The target was a thioesterase from Rhodobacterales, in a sequence that may represent only one domain of the enzyme. Its binding site lay mainly along a β-strand, and the binder was a 64-residue miniprotein. All structures and effects on binding described here were predicted by computer, and none was measured.

Target sequence: MTLSHLTPLTRADLAAQGIPEPWAFGRADKVRFGELDPLNHVNNATYPGWMETARVGYFDHIGFDRSGDIRLVLISTSLRYLRPIHLGDSYIVCVRATSFRTTSFTTEYAIYVDGQLATTGEAAMVCLGPDVATKRPLPDDARAAFLRDGAVDLRDTPV

Starting binder: SEFRIETDKYSILYTRKGNLFSLILQAGNIVEEHNFYGSEEFTEEEILEDAREDIEEFIEEYVQ

Predicted complex (target, then binder):
Amino acid sequence: MTLSHLTPLTRADLAAQGIPEPWAFGRADKVRFGELDPLNHVNNATYPGWMETARVGYFDHIGFDRSGDIRLVLISTSLRYLRPIHLGDSYIVCVRATSFRTTSFTTEYAIYVDGQLATTGEAAMVCLGPDVATKRPLPDDARAAFLRDGAVDLRDTPV
Amino acid sequence: SEFRIETDKYSILYTRKGNLFSLILQAGNIVEEHNFYGSEEFTEEEILEDAREDIEEFIEEYVQ
């Protein structure tokens, strides 16, 4: 089966690529020349952008409507680089929401090349108002979407 | 602020540039990167305590 690029990949698409559960959403793209470091590996500085692009696609896929008076701001990321990725590789960035609190949530990432895990990641984000300073509760529809996708509700859990 | 630790089995680099706090851990081919895009609400002491935990977990998992 041919790998579709730049469009949502579902559980069946991911399974065909050897990608295990719990991943149910991914996005494939190809490495570009400008993303390389001098050692012909994808520059580590590139990965946050790949995560962001896939994250936006994930939000669209689950129906998280961000058109209101909220702004999503990145609090933190973590990345683990297990294998280098090279020019011309087709890579699949998998994304899922893993947990949420009243004003924040986490997403988890896995990047696969040829069915092999190359990179893992996490990102924590906070919902702010238009002033990009005042915290806002996650919208009800976003919480519902995260719950449908299996995210854990941590609102009553100690930090 | 910045510190480095280098051994024959692993390395640790912690840097701070303004509100960006970065921790880079390496053992062999495994590299782990933690970035916190902080506000002034978080003390560096709190971030370093989290970094200590990340370092201990990394060493336990990837360093024999």
């Amino acid at each position: 089966m041919t790998l579709s690029h730049l469009t949502p990949l579902t559980r069946a698409d991911l399974a065909a690529q050897g990608i295990p559960e719990p991943w149910a959403f991914g996005r494939a793209d190809k490495v570009r020349f400008g993303e390389l470091d001098p050692l012909n590996h994808v520059n580590n500085a590139t990965y946050p952008g790949w995560m962001e692009t896939a994250r936006v696609g994930y939000f669209d896929h689950i129906g998280f409507d961000r058109s209101g008076d909220i702004r999503l701001v990145l609090i933190s990321t973590s990345l683990r680089y297990l294998r280098p990725i090279h020019l011309g590789d087709s890579y699949i960035v998998c994304v899922r929401a893993t947990s949420f609190r009243t004003t924040s949530f986490t997403t988890e990432y896995a990047i696969y090349v040829d069915g092999q895990l190359a990179t893992t990641g996490e990102a924590a984000m906070v919902c702010l108002g238009p002033d990009v300073a005042t915290k806002r509760p996650l919208p009800d529809d976003a919480r519902a979407a995260f719950l449908r996708d299996g995210a854990v509700d941590l609102r009553d859990t100690p930090v | 602020s910045e510190f480095r630790i280098e051994t024959d089995k692993y390395s640790i680099l912690y840097t701070r540039k303004g509100n960006l706090f970065s921790l880079i851990l390496q053992a062999g081919n495994i590299v782990e990167e933690h970035n916190f895009y902080g506000s002034e609400e978080f003390t560096e002491e709190e971030i370093l305590e989290d970094a200590r935990e990340d370092i201990e977990e990394f060493i336990e998992e990837y360093v024999q």

The binder laid its fourth strand antiparallel to the target's strand from L74 to Y81, so that V31, E33, N35 and Y37 formed backbone hydrogen bonds with target Y81, L79, T77 and I75, respectively. Between them, binder H34 rested against target S78, and F36 against I75. The target's R80 was surrounded by binder I30 and E32 from the strand and by E61 and Y62 from the helix. Each design was compared with its parent, the best sequence up to that point, beginning with the starting binder.

The first design carried E40K, in a binder loop, and was predicted to be inconsequential. Neither glutamate nor lysine kept a steady contact with the target, which probably explains why the charge could be reversed. Elsewhere, the salt bridge from binder E61 to target R80 disappeared at no evident cost. The parent was retained.

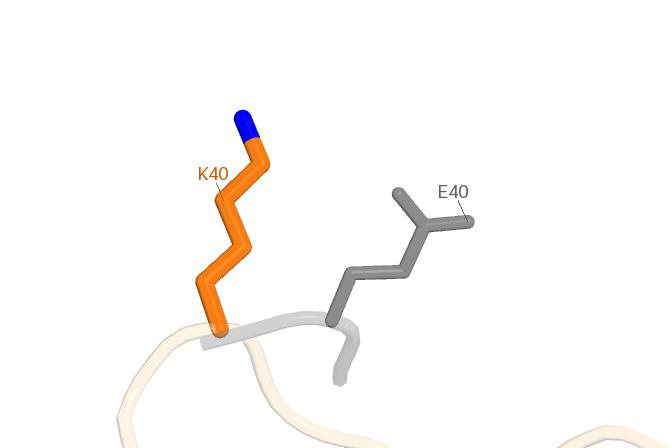
E40K, with the old binder laid onto the new pose and no target residue near enough to draw; close-ups show old side chains in gray, new ones in orange and target residues in blue. In every panel, a dashed line is a polar contact in that particular model; the text counts only contacts that most of the models share.

The replacement N35T, in the pairing strand, left predicted affinity essentially unchanged. Asparagine had bonded to target T77 through both backbone and side chain, whereas threonine kept only the backbone bond. The side-chain bond thus seemed dispensable, as polar contacts often are when water can take their place. N35T was not adopted.

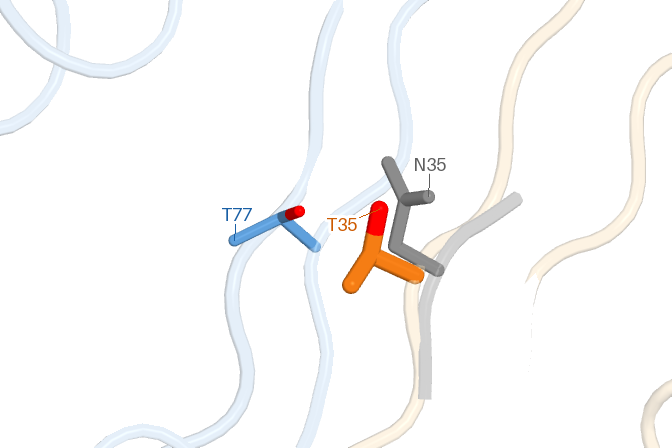
N35T beside target T77.

For E32R together with E33A, the prediction flagged a large loss of affinity. In the parent, E32 formed a salt bridge with target R80, and E33 bonded to the backbone of L79 and to Y81. The variant could not be placed reliably on the target, so its contacts were unknown. Repulsion between the new arginine and R80 was a plausible cause, but the effect of the alanine could not be separated from it. Both were discarded.

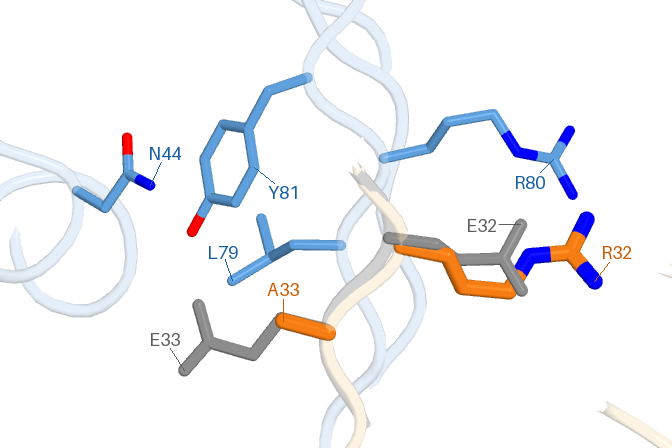
E32R and E33A, laid onto the parent's pose, with target N44, L79, R80 and Y81.

In the presence of V31P and E32Y, modelled binding appeared greatly diminished, and no dependable complex emerged. V31 had lain against target Y81 and paired with its backbone. Proline lacks an amide hydrogen and fits poorly within a β-strand, while tyrosine at position 32 could not supply a countercharge to R80. Either defect might have sufficed, and the parent stood.

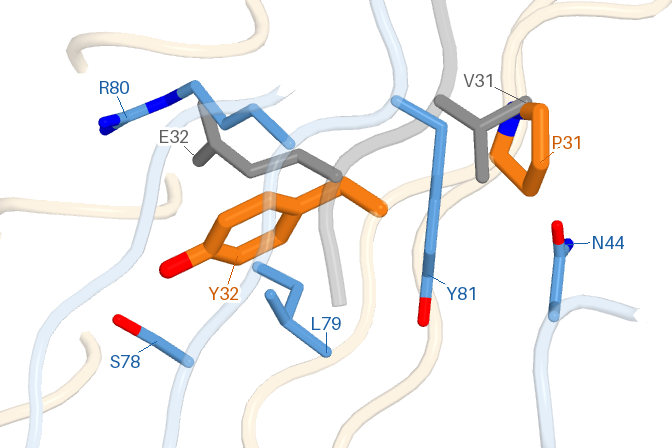
V31P and E32Y near target N44, S78, L79, R80 and Y81.

As a result of E32G and E61R, computed affinity fell steeply. Both glutamates, one on the binder's strand and one on its helix, had formed salt bridges with target R80. The design removed these charges, introduced a positive one and put a flexible glycine in the strand. Its binding position was too uncertain to read contacts from, and neither replacement could be blamed alone or was kept.

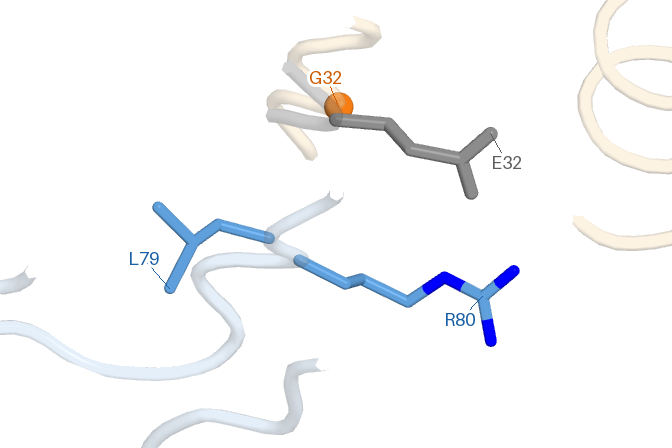
E32G, laid onto the parent's pose, with target L79 and R80.

V31K amounted to a neutral change in predicted binding. Like valine, lysine paired with the backbone of target Y81 and lay against that residue, presumably using the hydrocarbon part of its side chain. Neighbouring binder I30 lost touch with R80 without apparent penalty. Position 31 could evidently accept a long, charged residue, but valine remained.

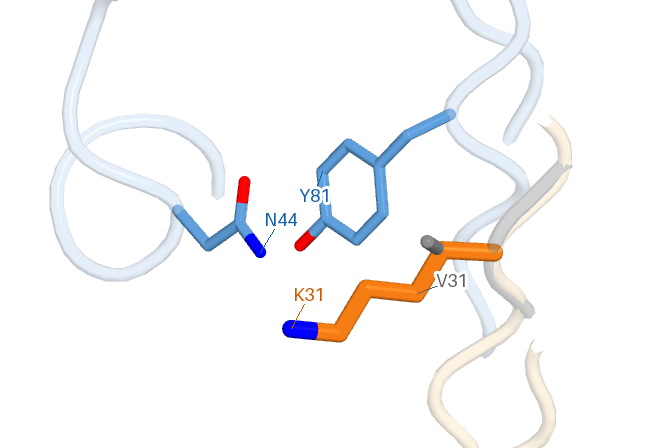
V31K with target N44 and Y81.

The H34Y design was judged detrimental to predicted binding and was set aside. Histidine and tyrosine both rested against target S78, although binder I30 again lost its contact with R80. Since that same loss had been harmless with V31K, the contacts did not account for the decline. The larger ring may simply have fitted less well opposite the small serine.

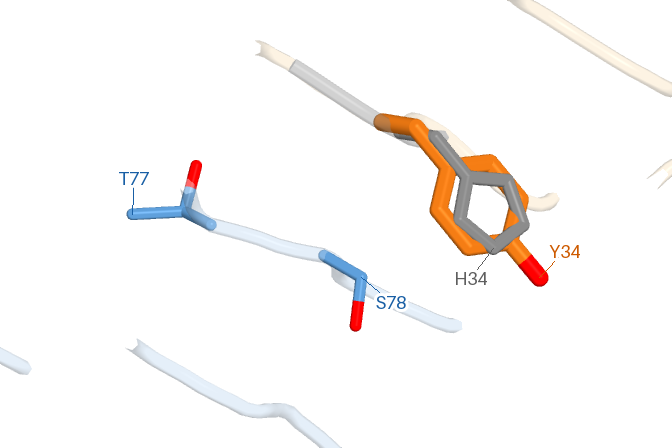
H34Y opposite target T77 and S78.

Shortening a strand side chain by E33D kept modelled affinity about where it was. The backbone bond to target L79 persisted, while glutamate's hydrogen bond to Y81 gave way to simple contact between aspartate and that tyrosine. The hydrogen bond therefore seemed to offer little net advantage. The parent was unchanged.

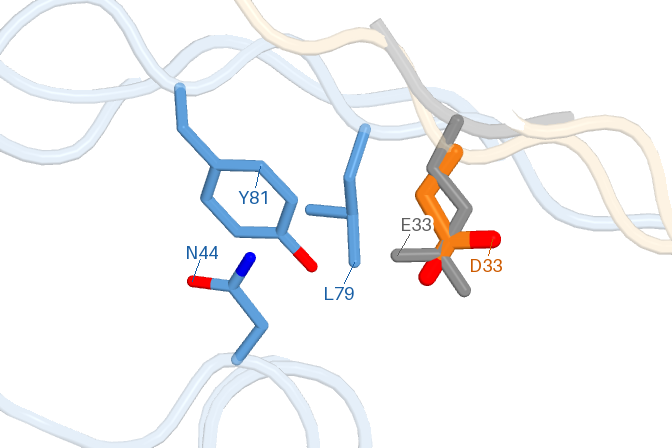
E33D among target N44, L79 and Y81.

With E32K alone, the calculation signalled a severe loss of affinity. Glutamate had lain along target R80 and neutralized its charge; with lysine, no trustworthy binding arrangement was found. This rejected design showed that a single replacement at position 32 could undo the predicted complex, most likely by turning attraction into repulsion. It also suggested a common cause for the earlier paired designs that had removed E32, without clearing their other replacements.

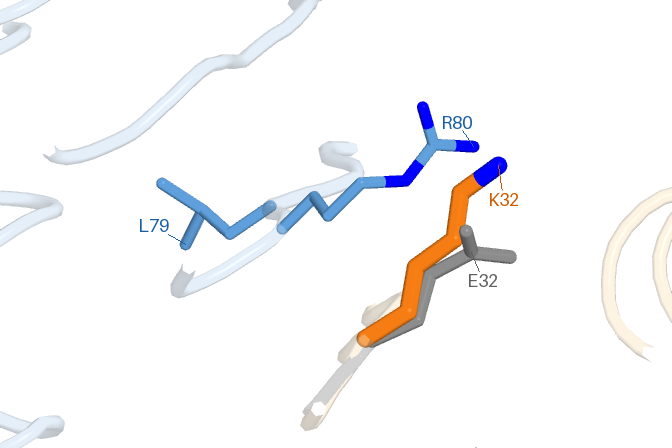
E32K, laid onto the parent's pose, with target L79 and R80.

When Y37K and Y62E were present together, predicted binding appeared far weaker, and the binder had no well-defined position on the target. Y37 had covered target L74, I75 and S76 at one end of the paired strands. Y62, on the helix, had leaned against R80 and hydrogen-bonded to it. Exchanging broad aromatic surfaces for flexible, charged chains probably sacrificed close packing, though the share of each was unknown. Both tyrosines stayed.

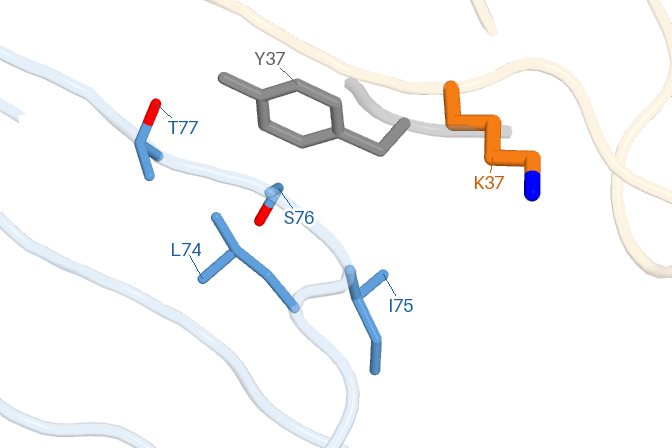
Y37K, laid onto the parent's pose, with target L74, I75, S76 and T77.

As a result of E33V, predicted affinity increased. Valine preserved the backbone bond to target L79 and nestled against Y81 in place of glutamate's hydrogen bond. Aspartate had also touched Y81 without benefit, so contact alone was not the explanation. More probably, a nonpolar side chain suited the aromatic neighbour better than a carboxylate, and valine's branched shape favored the extended backbone needed for pairing. This design became the parent.

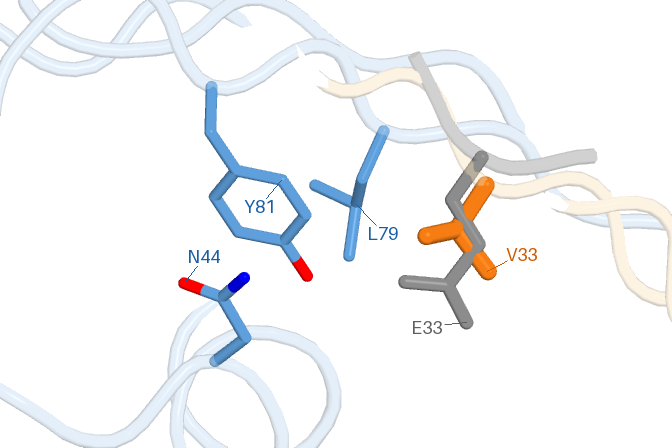
E33V among target N44, L79 and Y81.

On that background, I30M with E32D amounted to a major setback in modelled binding. Methionine touched target R80 and L82 as isoleucine had, and aspartate lay against R80 and kept the salt bridge. Binder N35 even regained a hydrogen bond to T77 that the new parent lacked. The contacts did not explain the loss, which might have come from the shorter acid, the more flexible methionine or both. Neither was carried forward.

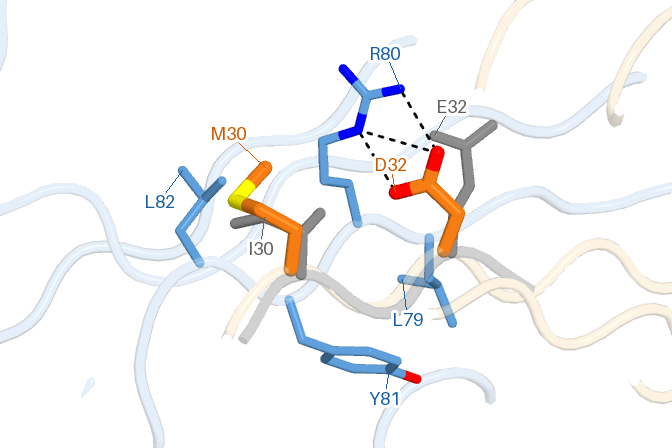
I30M and E32D with target L79, R80, Y81 and L82.

The design combining V33D and N35T was predicted to be strongly detrimental and was dropped. The backbone bonds to target L79 and T77 survived, but aspartate did not keep valine's contact with Y81. A new contact between binder E41 and target K135 did not compensate. Suspicion fell on the return of a carboxylate to position 33, since N35T had been harmless in the starting binder.

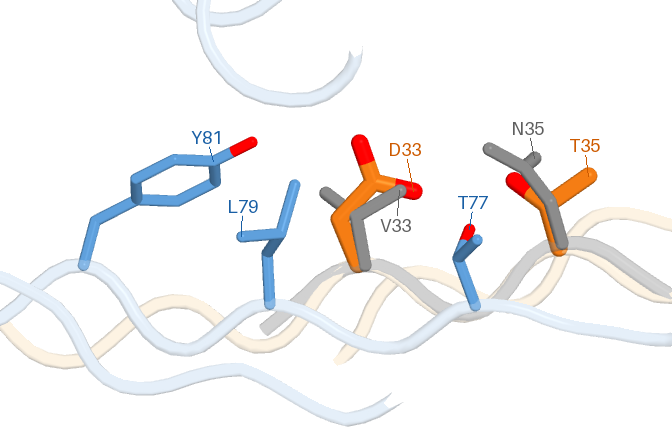
V33D and N35T along target T77, L79 and Y81.

Made by itself in the valine-bearing parent, N35T left computed affinity at about the same level. Asparagine and threonine each held target T77 through the backbone alone. This pointed to V33D as the main source of the preceding loss, although the two replacements might have aggravated each other. Asparagine was retained.

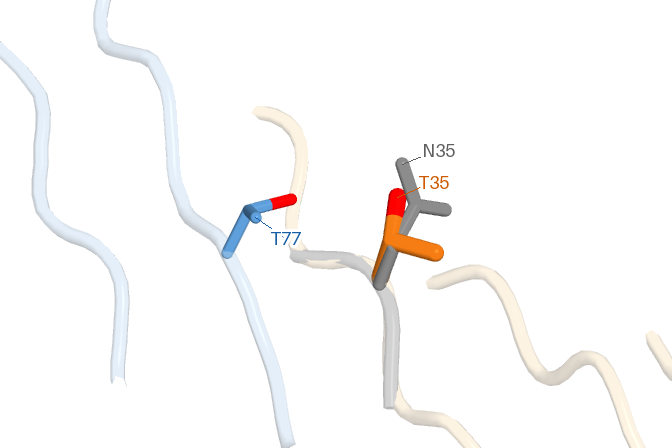
N35T in the E33V background, beside target T77.

For V31I, the prediction indicated little or no effect on affinity. Isoleucine reproduced valine's backbone pairing and side-chain contact with target Y81. Its additional carbon found no new partner, suggesting that a little more hydrophobic bulk had nothing to offer here. The parent stayed the same.

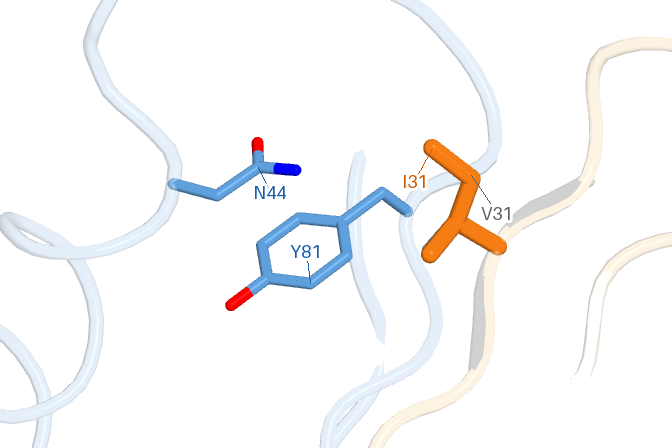
V31I with target N44 and Y81.

In the presence of V31Q and D54A, modelled binding appeared enhanced. Glutamine kept valine's interactions with target Y81 and added a hydrogen bond to N44, in a target helix, which neither lysine nor isoleucine had made. Position 54, in the binder's helix, had no steady target contact before or after, although alanine generally favors a helix more than aspartate does. The gain could have come from the new bond, a steadier fold or both. The two replacements joined E33V in a new parent.

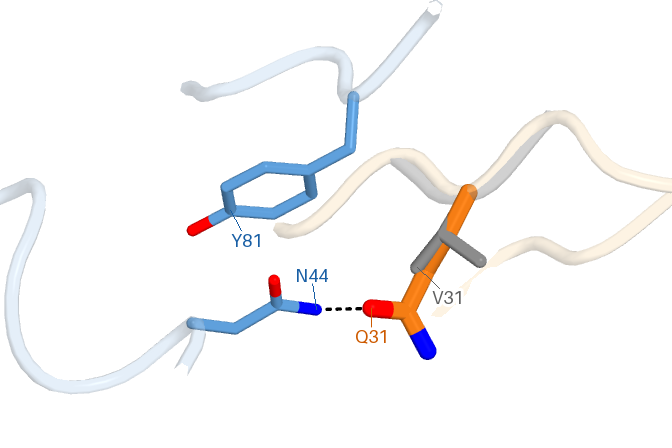
V31Q with target N44 and Y81.

As a result of F36I and E61L, predicted affinity decreased. In this parent, F36 rested against target S76, whereas isoleucine only grazed I75 and S76. Leucine could not maintain E61's salt bridge and scarcely reached R80, and binder I30 and E32 also lost their close fit against that arginine. The interface seemed to loosen in both regions, so neither replacement could be singled out, and neither was kept.

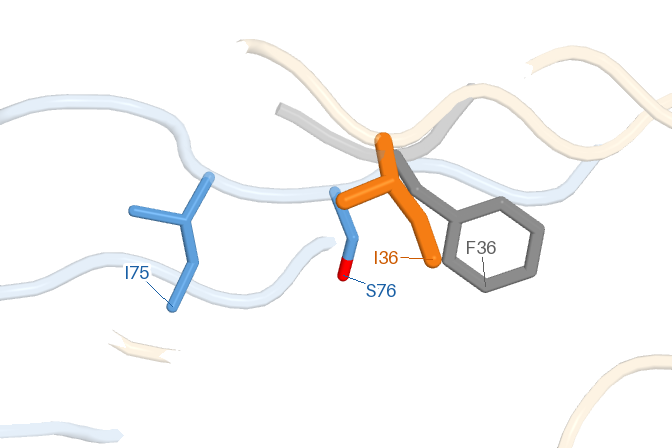
F36I beside target I75 and S76.

E32D, now made alone, was a setback for predicted binding. Aspartate retained both the contact and the salt bridge with target R80, so the types of interaction did not reveal the cause. Being shorter by a methylene group, it may have met the arginine with poorer geometry. The loss was milder than with I30M and E32D together, hinting that methionine had added to the damage, though the parents differed. Glutamate was retained.

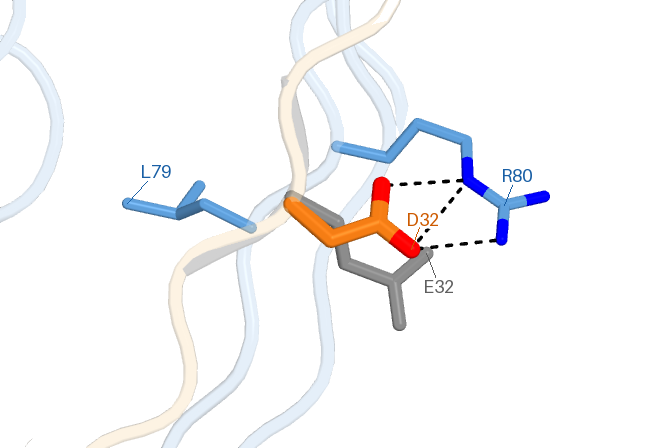
E32D with target L79 and R80.

The best design overall carried V31Q, E33V and D54A. It was predicted to bind far better than the starting binder, and its interface was modelled with confidence.

Final binder: SEFRIETDKYSILYTRKGNLFSLILQAGNIQEVHNFYGSEEFTEEEILEDAREAIEEFIEEYVQ

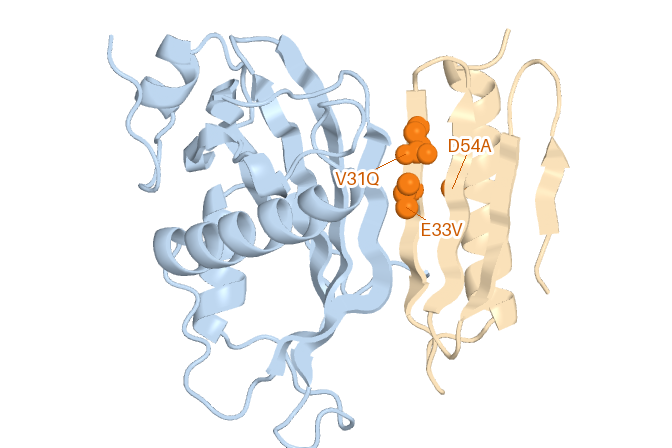
The final complex, with the target in pale blue, the binder in pale orange and side chains that differ from the start as orange spheres.

For this target, the predictions favored a binder strand whose positions 31, 33, 35 and 37 paired with the backbone of target Y81, L79, T77 and I75. The clearest side-chain preference was for glutamate at binder position 32, facing target R80, with I30, E61 and Y62 completing the arginine's surroundings. Position 33 favored a small, branched, nonpolar residue, valine, against target Y81. Position 31 tolerated several side chains, and glutamine, which reached target N44, was favored in company with alanine at 54. Position 35 accepted asparagine or threonine. At the far end of the strand, the preferred design kept the aromatic F36 and Y37 over target L74 to S76, while its loop placed F42 against I75 and E41 in a salt bridge with K135, although none of these was tested alone.

The predictions argued against reversing or shortening the acid at position 32, exchanging valine at 33 for an acid, and enlarging H34 to tyrosine. Proline in the pairing strand, methionine at 30, and the removal of F36, Y37, E61 or Y62 were disfavored on weaker evidence, since each occurred only alongside another replacement.